Mutations at the interface between a nanobody and a bacterial carrier domain

The target was a bacterial carrier domain-containing protein, of which this sequence may be a single domain: MPDSEIEPLLDFIRRRLLKQNGVRVDADTPLFERRLIDSINILYLIGYVEKALGRRLTDDEIVMSNFRSARVIATTFLRG

The site was mostly helical. It included the target's Phe12, Tyr44 and Tyr48, along with charged residues such as Arg15, Arg16 and Lys51.

The binder was a 119-residue nanobody, numbered sequentially along its chain, with this starting sequence: QVQLAETGGGLVQPGGARTLSCAASESIDSLFLMGWYRQAPGKPRELVAEISHDGATRYGDSLKGRFTISRDNAANTVNLQMNNLAPEDTALYYCNAFQVVSGRNYDYWGQGTQVTVSS

Predicted structure:
């Protein structure tokens, strides 16, 4: 069964958010270790999720533990 | 299909200013990201500026704060104000849109508009 929500999110992270070439990111890569994602990039992750859902996220949903990897983001928000 | 049309390119003297506009065939509010990339001959395409649907912006590292991106919802355009232009800014400038729809990402590109800064 394909992870249809994870791969588009990984594509976005890889092509638009990563600052450093040659860094591999997969579904379980911790996004906020090794400075892969900074504060501006978290806004882009939130915006991506909001666009994918068609609604705004609440303050309770916008917590670091929900955004720690692509798998967590997809599992928490995008498996509908 | 989203179509993007760039205007505003041309020949500019060093130190000059120019505004590029990108018109979209559907509401810019429906697009997640819009922005400008540029490519000089023999070089890779690079980010110039990008703005999200809710107003967040990002700029390429080499621009030294000379460029500003903005949205004009009334005109349905995304605009790039370029100031203090130098010969190094000579390039083909492309409008880009990135759309996110239910598990799918779409990239759209304009045909590009040439900006040439005389040496």
């Amino acid at each position: 069964m394909p992870d249809s929500e994870i791969e588009p999110l990984l594509d976005f992270i890889r092509r638009r958010l990563l600052k450093q070439n040659g860094v591999r990111v997969d579904a379980d890569t911790p996004l906020f270790e090794r400075r892969l994602i900074d504060s501006i990039n978290i806004l882009y992750l939130i915006g991506y999720v909001e666009k994918a859902l068609g609604r705004r996220l609440t303050d309770d949903e916008i917590v670091m533990s929900n955004f720690r990897s692509a798998r967590v983001i997809a599992t928490t928000f995008l498996r509908g | 299909q989203v179509q993007l049309a760039e205007t505003g390119g041309g020949l500019v003297q060093p130190g000059g200013a120019r505004t590029l506009s990108c018109a979209a065939s559907e509401s810019i509010d429906s697009l997640f990201l819009m922005g400008w990339y540029r490519q000089a001959p023999g070089k890779p395409r690079e980010l110039v500026a990008e703005i999200s649907h809710d107003g967040a912006t990002r700029y390429g590292d080499s621009l030294k704060g000379r460029f500003t991106i903005s949205r004009d919802n009334a005109a349905n355009t995304v605009n790039l104000q370029m100031n203090n232009l130098a010969p190094e800014d000579t390039a083909l400038y492309y409008c880009n849109a990135f759309q996110v729809v239910s598990g799918r990402n779409y990239d759209y590109w304009g045909q590009g508009t040439q900006v040439t800064v005389s040496s």

All structures and effects on binding came from a prediction model and are plausible estimates, not measurements. Each mutant was built from and compared with the working design, the best found up to that point. Mutated residues always belong to the binder.

The first mutant combined Leu31→Gln and Phe32→Trp in CDR1 with Val100→Leu and Asn105→Val in CDR3. On the target, Leu31 had grazed Lys51, Phe32 had contacted Phe12, Tyr44, Gly47, Tyr48 and Lys51, and Val100 had rested on Tyr48 and Ala52. Asn105 had hydrogen-bonded to target Asp11, Tyr48 and the Pro8 backbone. The result was a large predicted loss. The model could not place the binder reliably, and no single mutation could be blamed.

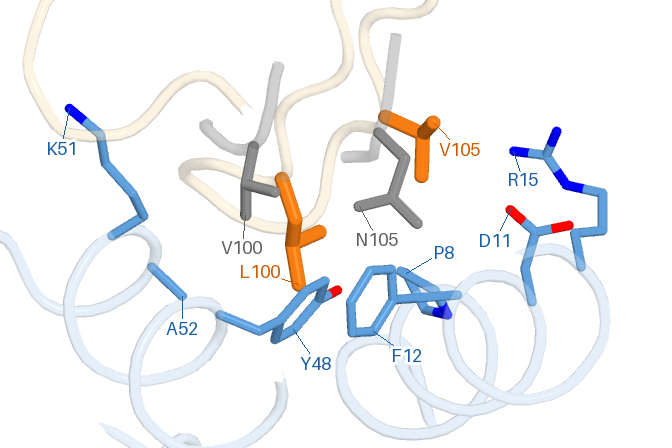
Val100→Leu and Asn105→Val overlaid on the earlier pose near target Pro8, Asp11 and Tyr48, with old side chains gray, new ones orange and target residues blue. The close-ups each come from a single predicted structure, whose polar contacts are dashed; the text counts only contacts that most of the models share.

Asn105→Leu alone changed the residue that made those three hydrogen bonds and lay against target Pro8 and Tyr48. It was predicted to be highly deleterious, leaving the binding mode uncertain. Leucine is close to asparagine in size but has no polar side-chain atoms, so the amide probably mattered.

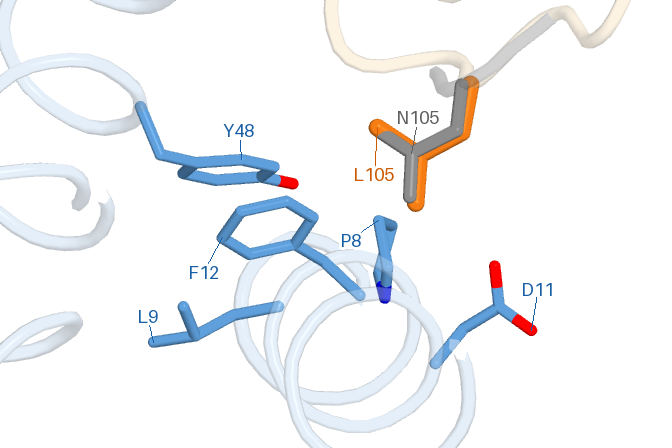
Asn105→Leu overlaid on the earlier pose, with target Pro8, Asp11 and Tyr48.

Met34→Ile altered a CDR1 residue with no stable target contact. It was predicted to be neutral and was not kept. Isoleucine also stayed out of the interface. A backbone hydrogen bond to target Lys51 passed from binder Asp29 to Ser30, and binder Phe32 lost contact with target Tyr44.

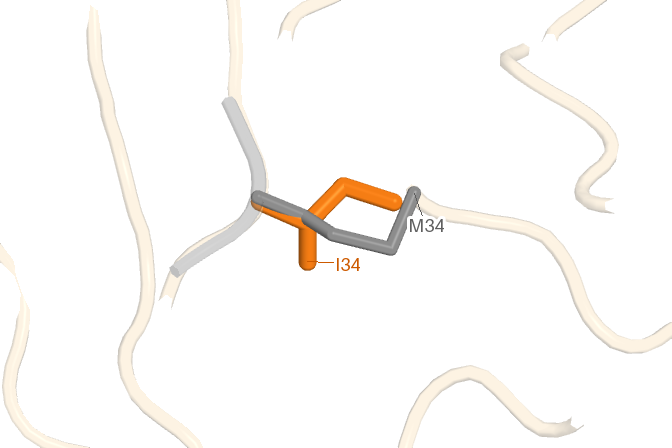
Met34→Ile, with no target residue near enough to draw.

Phe32→Glu replaced the ring lying among target Phe12, Tyr44, Gly47, Tyr48 and Lys51. A large predicted loss followed, with no dependable pose. Although the lysine was nearby, burying a carboxylate against this largely aromatic surface was probably costly.

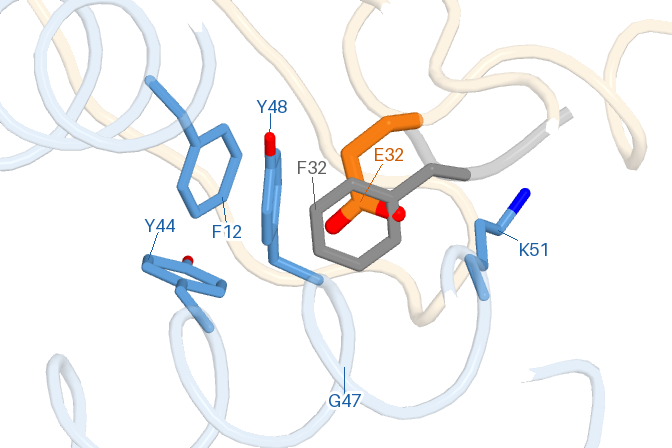
Phe32→Glu with target Phe12, Tyr44, Gly47, Tyr48 and Lys51.

Leu33→Phe enlarged a CDR1 side chain that rested on target Tyr44. This was predicted to be very harmful, and the complex could not be modelled with confidence. The position remained hydrophobic, which suggested that the rigid ring was too bulky for the space.

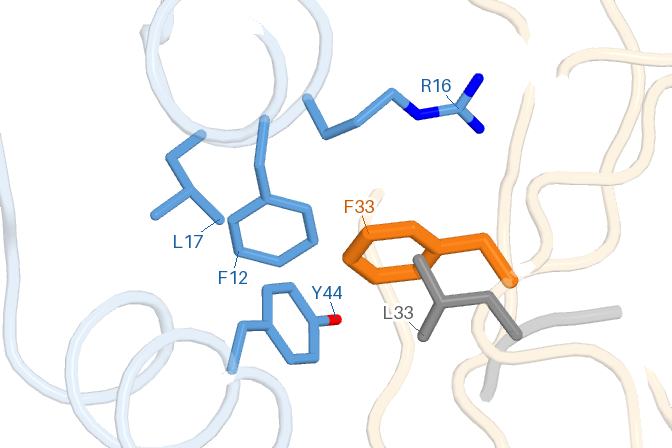
Leu33→Phe with target Phe12, Arg16, Leu17 and Tyr44.

Asp29→Asn, Glu50→Arg and Gly103→Arg were tested together. Asp29 had made a backbone hydrogen bond to target Lys51, binder Glu50 in CDR2 had formed a salt bridge with target Arg16, and Gly103 in CDR3 had brushed target Pro8. The mutant gave a large predicted loss and no reliable pose. Placing a positive charge opposite Arg16 was a plausible cause, though it was not tested separately.

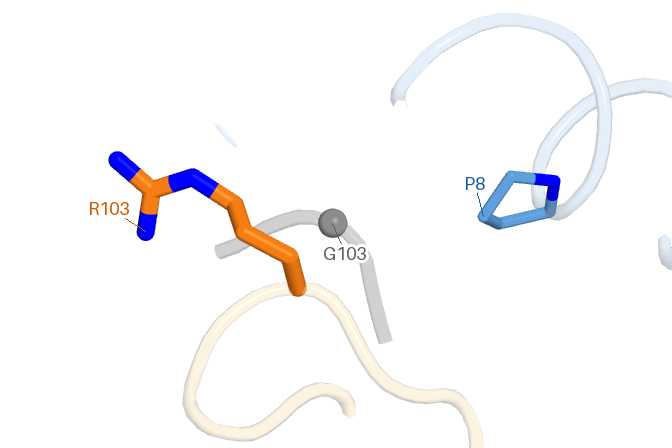
Gly103→Arg overlaid on the earlier pose, beside target Pro8.

Another mutant carried Ala56→Gly, Val100→Ile, Gly103→Asp and Asn105→Arg. Ala56 in CDR2 and Gly103 had lightly touched target Tyr44 and Pro8, respectively, Val100 had contacted target Tyr48 and Ala52, and Asn105 had supplied its hydrogen bonds. The set was predicted to be strongly deleterious, with no convincing placement. Removing the Asn105 amide may have been enough, but the other mutations could have contributed.

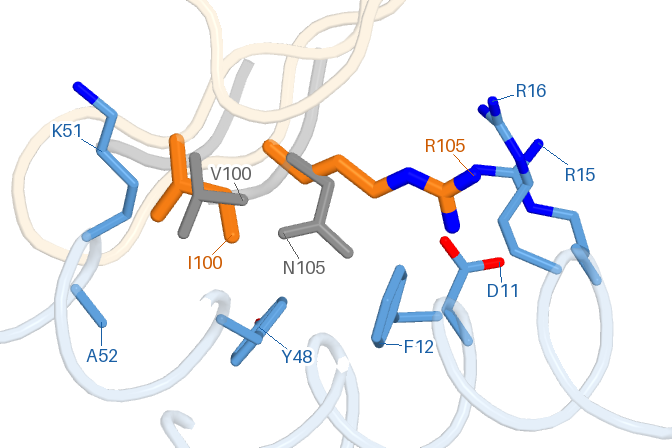
Asn105→Arg and Val100→Ile overlaid on the earlier pose, with target Asp11, Arg15, Tyr48 and Ala52.

Ala56→Ile lengthened a side chain that had only just reached target Tyr44. It produced a predicted gain, and this mutant became the working design. Ile56 lay against target Leu43 and Tyr44 and made a backbone hydrogen bond to Tyr44, while binder Arg58 gained contact with target Ile40 and a hydrogen bond to Asn41. The branched side chain probably covered hydrophobic surface that alanine had left open.

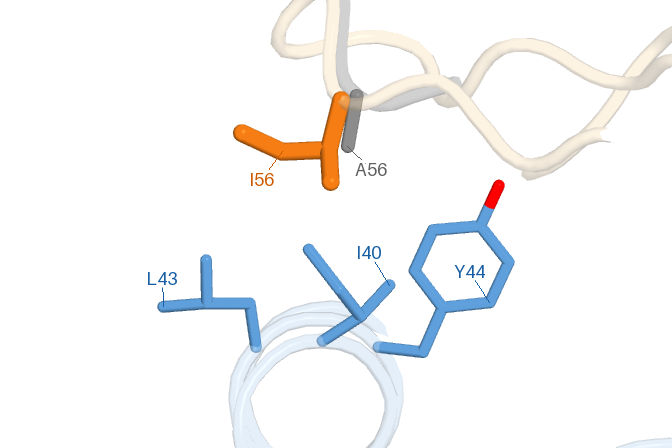
Ala56→Ile with target Ile40, Leu43 and Tyr44.

Asp54→Asn and Arg58→Met in CDR2 were combined with Gly103→Tyr. Asp54 had formed a salt bridge with target Arg56 while sitting near the like-charged target Glu50. Arg58 had hydrogen-bonded to target Asn41 and the Arg16 backbone and touched Ile40 and Tyr44, whereas Gly103 had made little contact. The outcome was a predicted loss. Asn54 had no lasting contact and Met58 kept only Tyr44, although Tyr103 reached target Glu5, Leu78 and Gly80. The lost polar interactions may have outweighed the added packing.

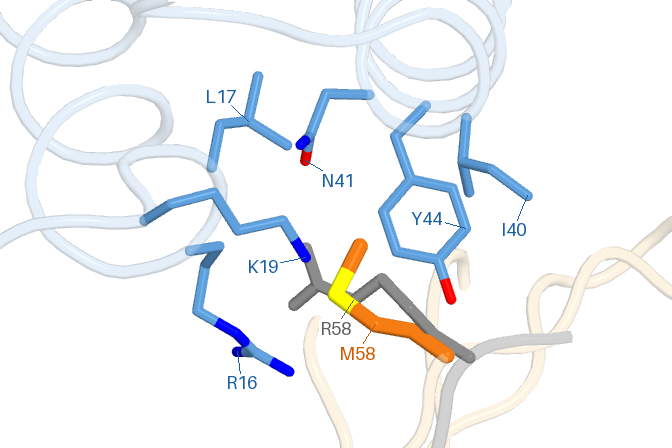
Arg58→Met with target Arg16, Ile40, Asn41 and Tyr44.

Leu33→Ile, Ser52→His and Asn105→Ile came next. Leu33 had rested on target Tyr44, Ser52 in CDR2 had grazed it, and Asn105 had bonded to target Pro8, Asp11 and Tyr48. Together they were predicted to be very harmful, and the pose became uncertain. This matched the earlier replacements of Asn105 and said little about the other two mutations.

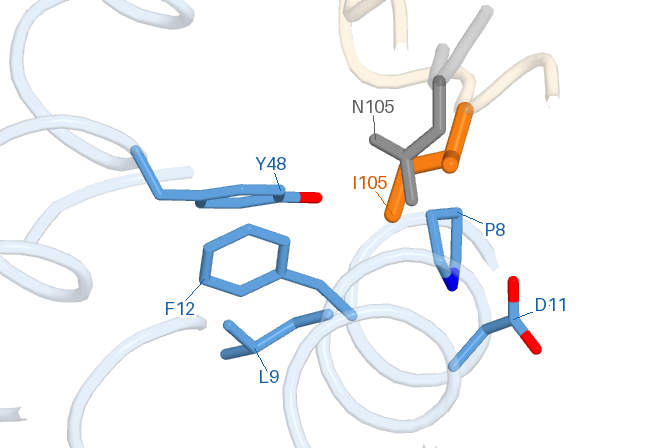
Asn105→Ile with target Pro8, Asp11, Phe12 and Tyr48.

Ser30→Gly, Glu50→Val, Gly103→Phe and Asp107→Leu formed one mutant. Ser30 and Gly103 had made marginal contacts with target Lys51 and Pro8. Binder Glu50 had paired with target Arg16 and touched Tyr44, and Asp107 in CDR3 had paired with target Arg15 and Arg16. The predicted loss was large, and no trustworthy pose emerged. Removing both acidic partners of the arginines was the likeliest explanation.

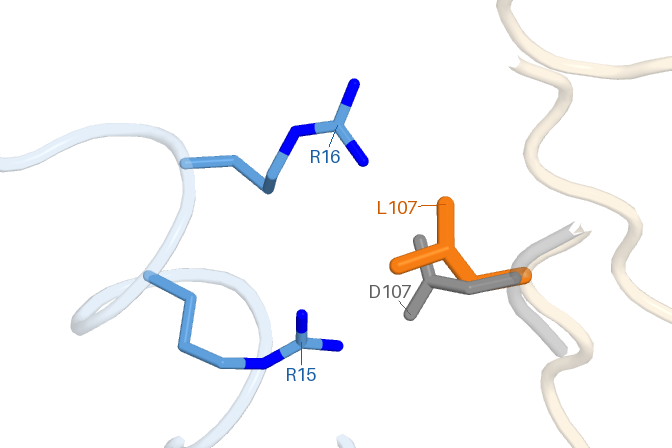
Asp107→Leu overlaid on the earlier pose, with target Arg15 and Arg16.

Phe32→Leu, Asp54→Glu and Gly103→Phe were then combined. Phe32 had occupied the aromatic patch around target Phe12 and Tyr48, Asp54 had paired with target Arg56, and Gly103 had skimmed target Pro8. The combination was predicted to be beneficial and became the working design. Leu32 kept all the old contacts except target Tyr44, and Glu54 preserved the salt bridge, still near target Glu50. Phe103 spread across target Glu5, Tyr48, Ala52, Leu53 and Leu78, and binder Leu33 gained contact with target Arg16. The largely hydrophobic surface under Phe103 offered a reasonable explanation, but no mutant isolated its effect.

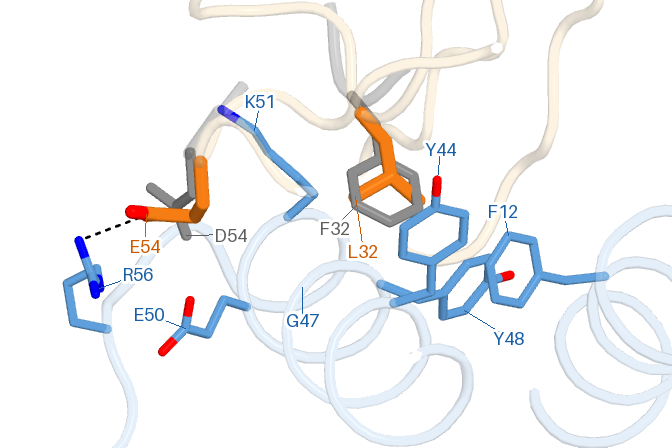
Phe32→Leu and Asp54→Glu with target Phe12, Tyr48, Glu50, Lys51 and Arg56.

Gln99→Arg added a charge at a CDR3 position with no persistent target contact. It was predicted to be harmless but offered no advantage and was not adopted. The arginine also found no partner, which probably explained the lack of effect.

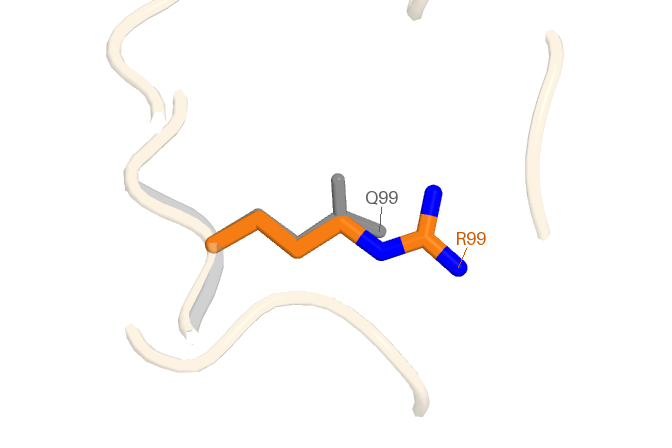
Gln99→Arg, with no target residue within drawing range.

Phe98→Asn replaced a CDR3 ring that lay against target Phe12, Arg16 and Tyr48. The mutation brought a large predicted loss. Asn98 retained only Phe12. Binder Asn105 lost its packing on target Pro8 and its bond to Asp11, and Ile56 lost its backbone bond. New contacts elsewhere, including an Asn105 bond to target Arg15, did not compensate. A small polar side chain apparently could not span the three residues as the ring had.

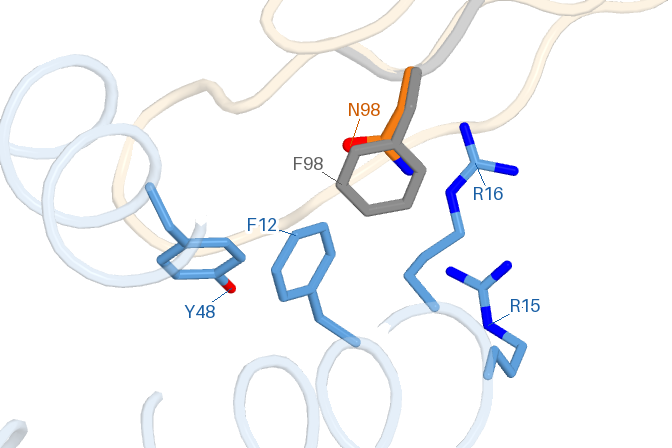
Phe98→Asn with target Phe12, Arg15, Arg16 and Tyr48.

Arg58→Glu, Phe98→Val and Phe103→Arg were made together. Arg58 had bonded to target Asn41 and the Arg16 backbone, Phe98 had bridged target Phe12, Arg16 and Tyr48, and Phe103 had covered the patch around target Leu78. The mutant was predicted to be highly deleterious. Glu58 kept only its packing on target Tyr44, Val98 scarcely reached Arg16, and Arg103 made just a hydrogen bond to the Leu78 backbone. Losing two packed rings probably accounted for much of the effect.

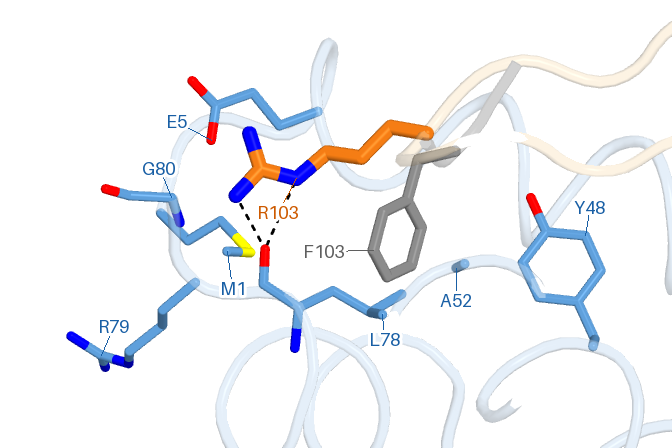
Phe103→Arg with target Glu5, Tyr48, Ala52 and Leu78.

A further mutant contained Leu32→Asp, Ser52→Lys, Asn96→Ile and Phe103→Ile. Leu32 and Phe103 had both packed against target Tyr48 and its surroundings, Ser52 had brushed target Tyr44, and Asn96 in CDR3 had hydrogen-bonded to target Arg16. A large predicted loss resulted, without a well-defined complex. The acid at position 32 recalled Phe32→Glu, although any of the four could have contributed.

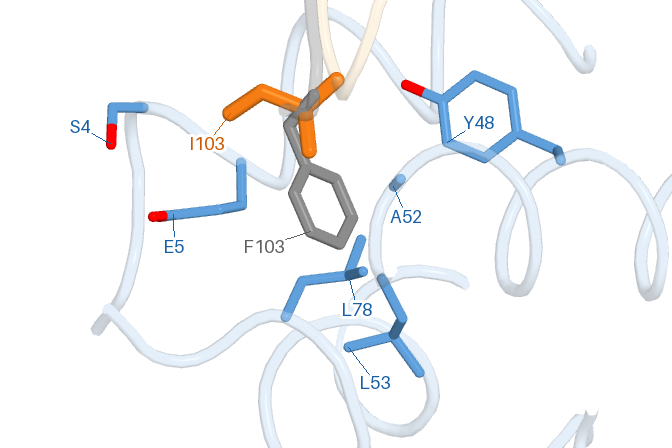
Phe103→Ile with target Ser4, Glu5, Tyr48, Ala52, Leu53 and Leu78.

Arg58→Leu, Phe98→Leu, Phe103→Ile and Asp107→Met made four positions aliphatic. They replaced the hydrogen-bonding arginine, both rings on target Tyr48, and the partner of target Arg15 and Arg16. This was predicted to be harmful. Leu98 held only target Phe12, Leu58 and Ile103 made glancing contacts, and Met107 made no stable ones. Hydrophobicity alone seemed a poor substitute for ring shape and charge pairing.

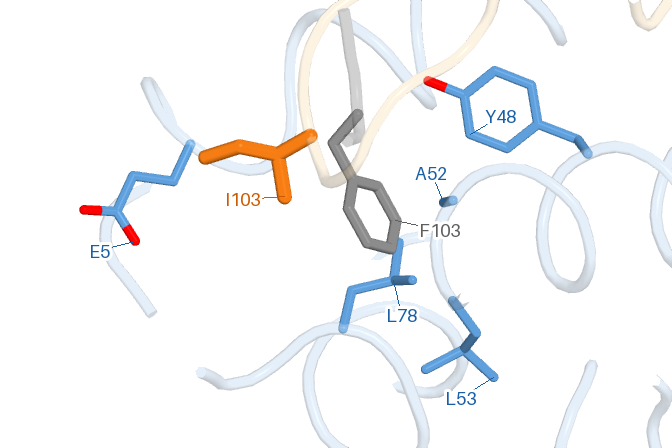
Phe103→Ile with target Glu5, Tyr48, Ala52, Leu53 and Leu78.

Glu54→Leu, Thr57→Gln and Phe98→His altered, respectively, the salt bridge to target Arg56, a slight contact with target Tyr44, and the ring between target Phe12, Arg16 and Tyr48. The model returned a large predicted loss. Leu54 only grazed target Glu50, and Gln57 remained marginal. His98 kept Phe12 and Arg16 but lost Tyr48, and binder Asn105 lost its bond to target Asp11. The missing salt bridge and the smaller, more polar ring may both have mattered.

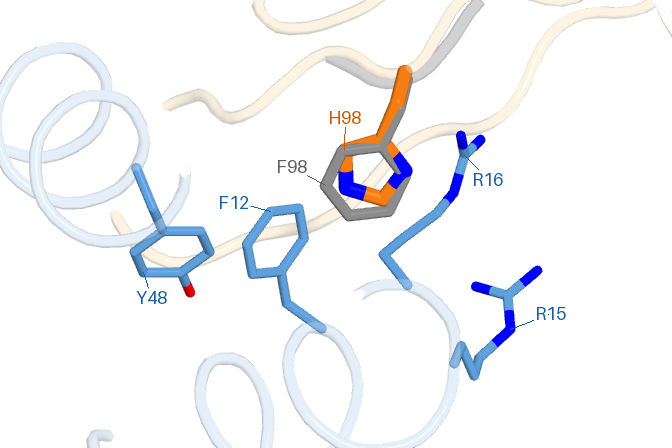
Phe98→His with target Phe12, Arg15, Arg16 and Tyr48.

Leu33→Ile, Ser52→Thr, His53→Tyr and Gln99→Arg were tested as a group. Leu33 had contacted target Arg16 and Tyr44, Ser52 had grazed Tyr44, His53 in CDR2 had leaned on target Lys51, and Gln99 had no stable contact. The group was predicted to be helpful and became the working design. Ile33 packed against target Phe12 and Tyr44, and Thr52 against Tyr44. Tyr53 covered target Gly47 and Lys51 and hydrogen-bonded to target Glu50, while binder Glu50 gained a bond to target Tyr44. Arg99 again made no contact. The closer fit probably outweighed the loss of the Ile56 backbone bond, the Phe103 contact with target Leu53 and the Asn105 bond to target Asp11, but individual contributions were unresolved.

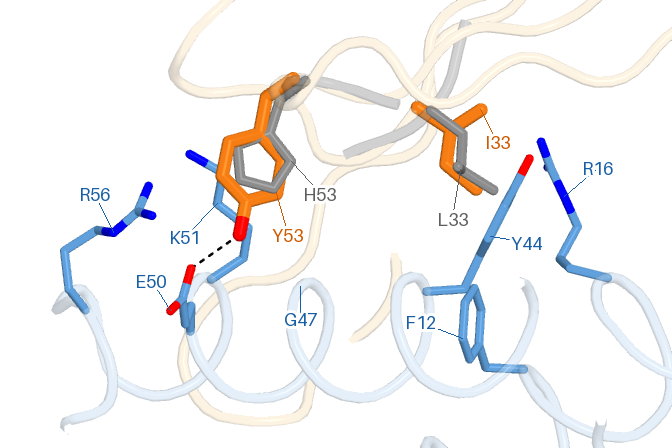
His53→Tyr and Leu33→Ile with target Phe12, Tyr44, Gly47, Glu50 and Lys51.

That mutant was the best design overall, with a confidently modelled interface and a large predicted gain over the start. It carried Phe32→Leu, Leu33→Ile, Ser52→Thr, His53→Tyr, Asp54→Glu, Ala56→Ile, Gln99→Arg and Gly103→Phe.

Its sequence was: QVQLAETGGGLVQPGGARTLSCAASESIDSLLIMGWYRQAPGKPRELVAEITYEGITRYGDSLKGRFTISRDNAANTVNLQMNNLAPEDTALYYCNAFRVVSFRNYDYWGQGTQVTVSS

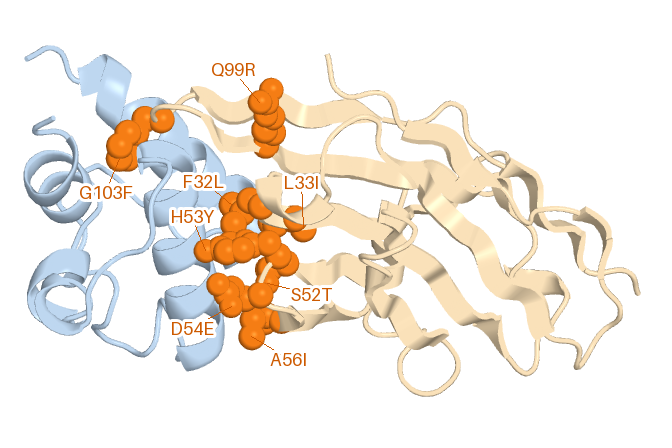
The final complex, with the target pale blue, the binder pale orange and side chains differing from the start as orange spheres.

The predictions favored hydrophobic coverage of target Phe12, Tyr44 and Tyr48, bordered by matched polar groups. On the binder, this meant phenylalanine at 98, leucine or phenylalanine at 32, and a branched aliphatic residue at 33. Isoleucine at 56, against target Leu43 and Tyr44, was the only mutation with a predicted gain on its own. Thr52, Tyr53 and Phe103 extended the packing within favorable combinations.

Among polar binder positions, the predictions favored keeping the amide of Asn105 near target Pro8 and Tyr48. With evidence only from combined mutations, they also favored Glu50 and Asp107 opposite the target's Arg15 and Arg16 pair, an acid at 54 facing target Arg56, and arginine at 58 near target Asn41. They disfavored acids at 32, phenylalanine at 33, smaller or polar residues at 98, and aliphatic replacements for Asn105. The single mutations at 34 and 99, which lacked steady target contact, made no appreciable predicted difference.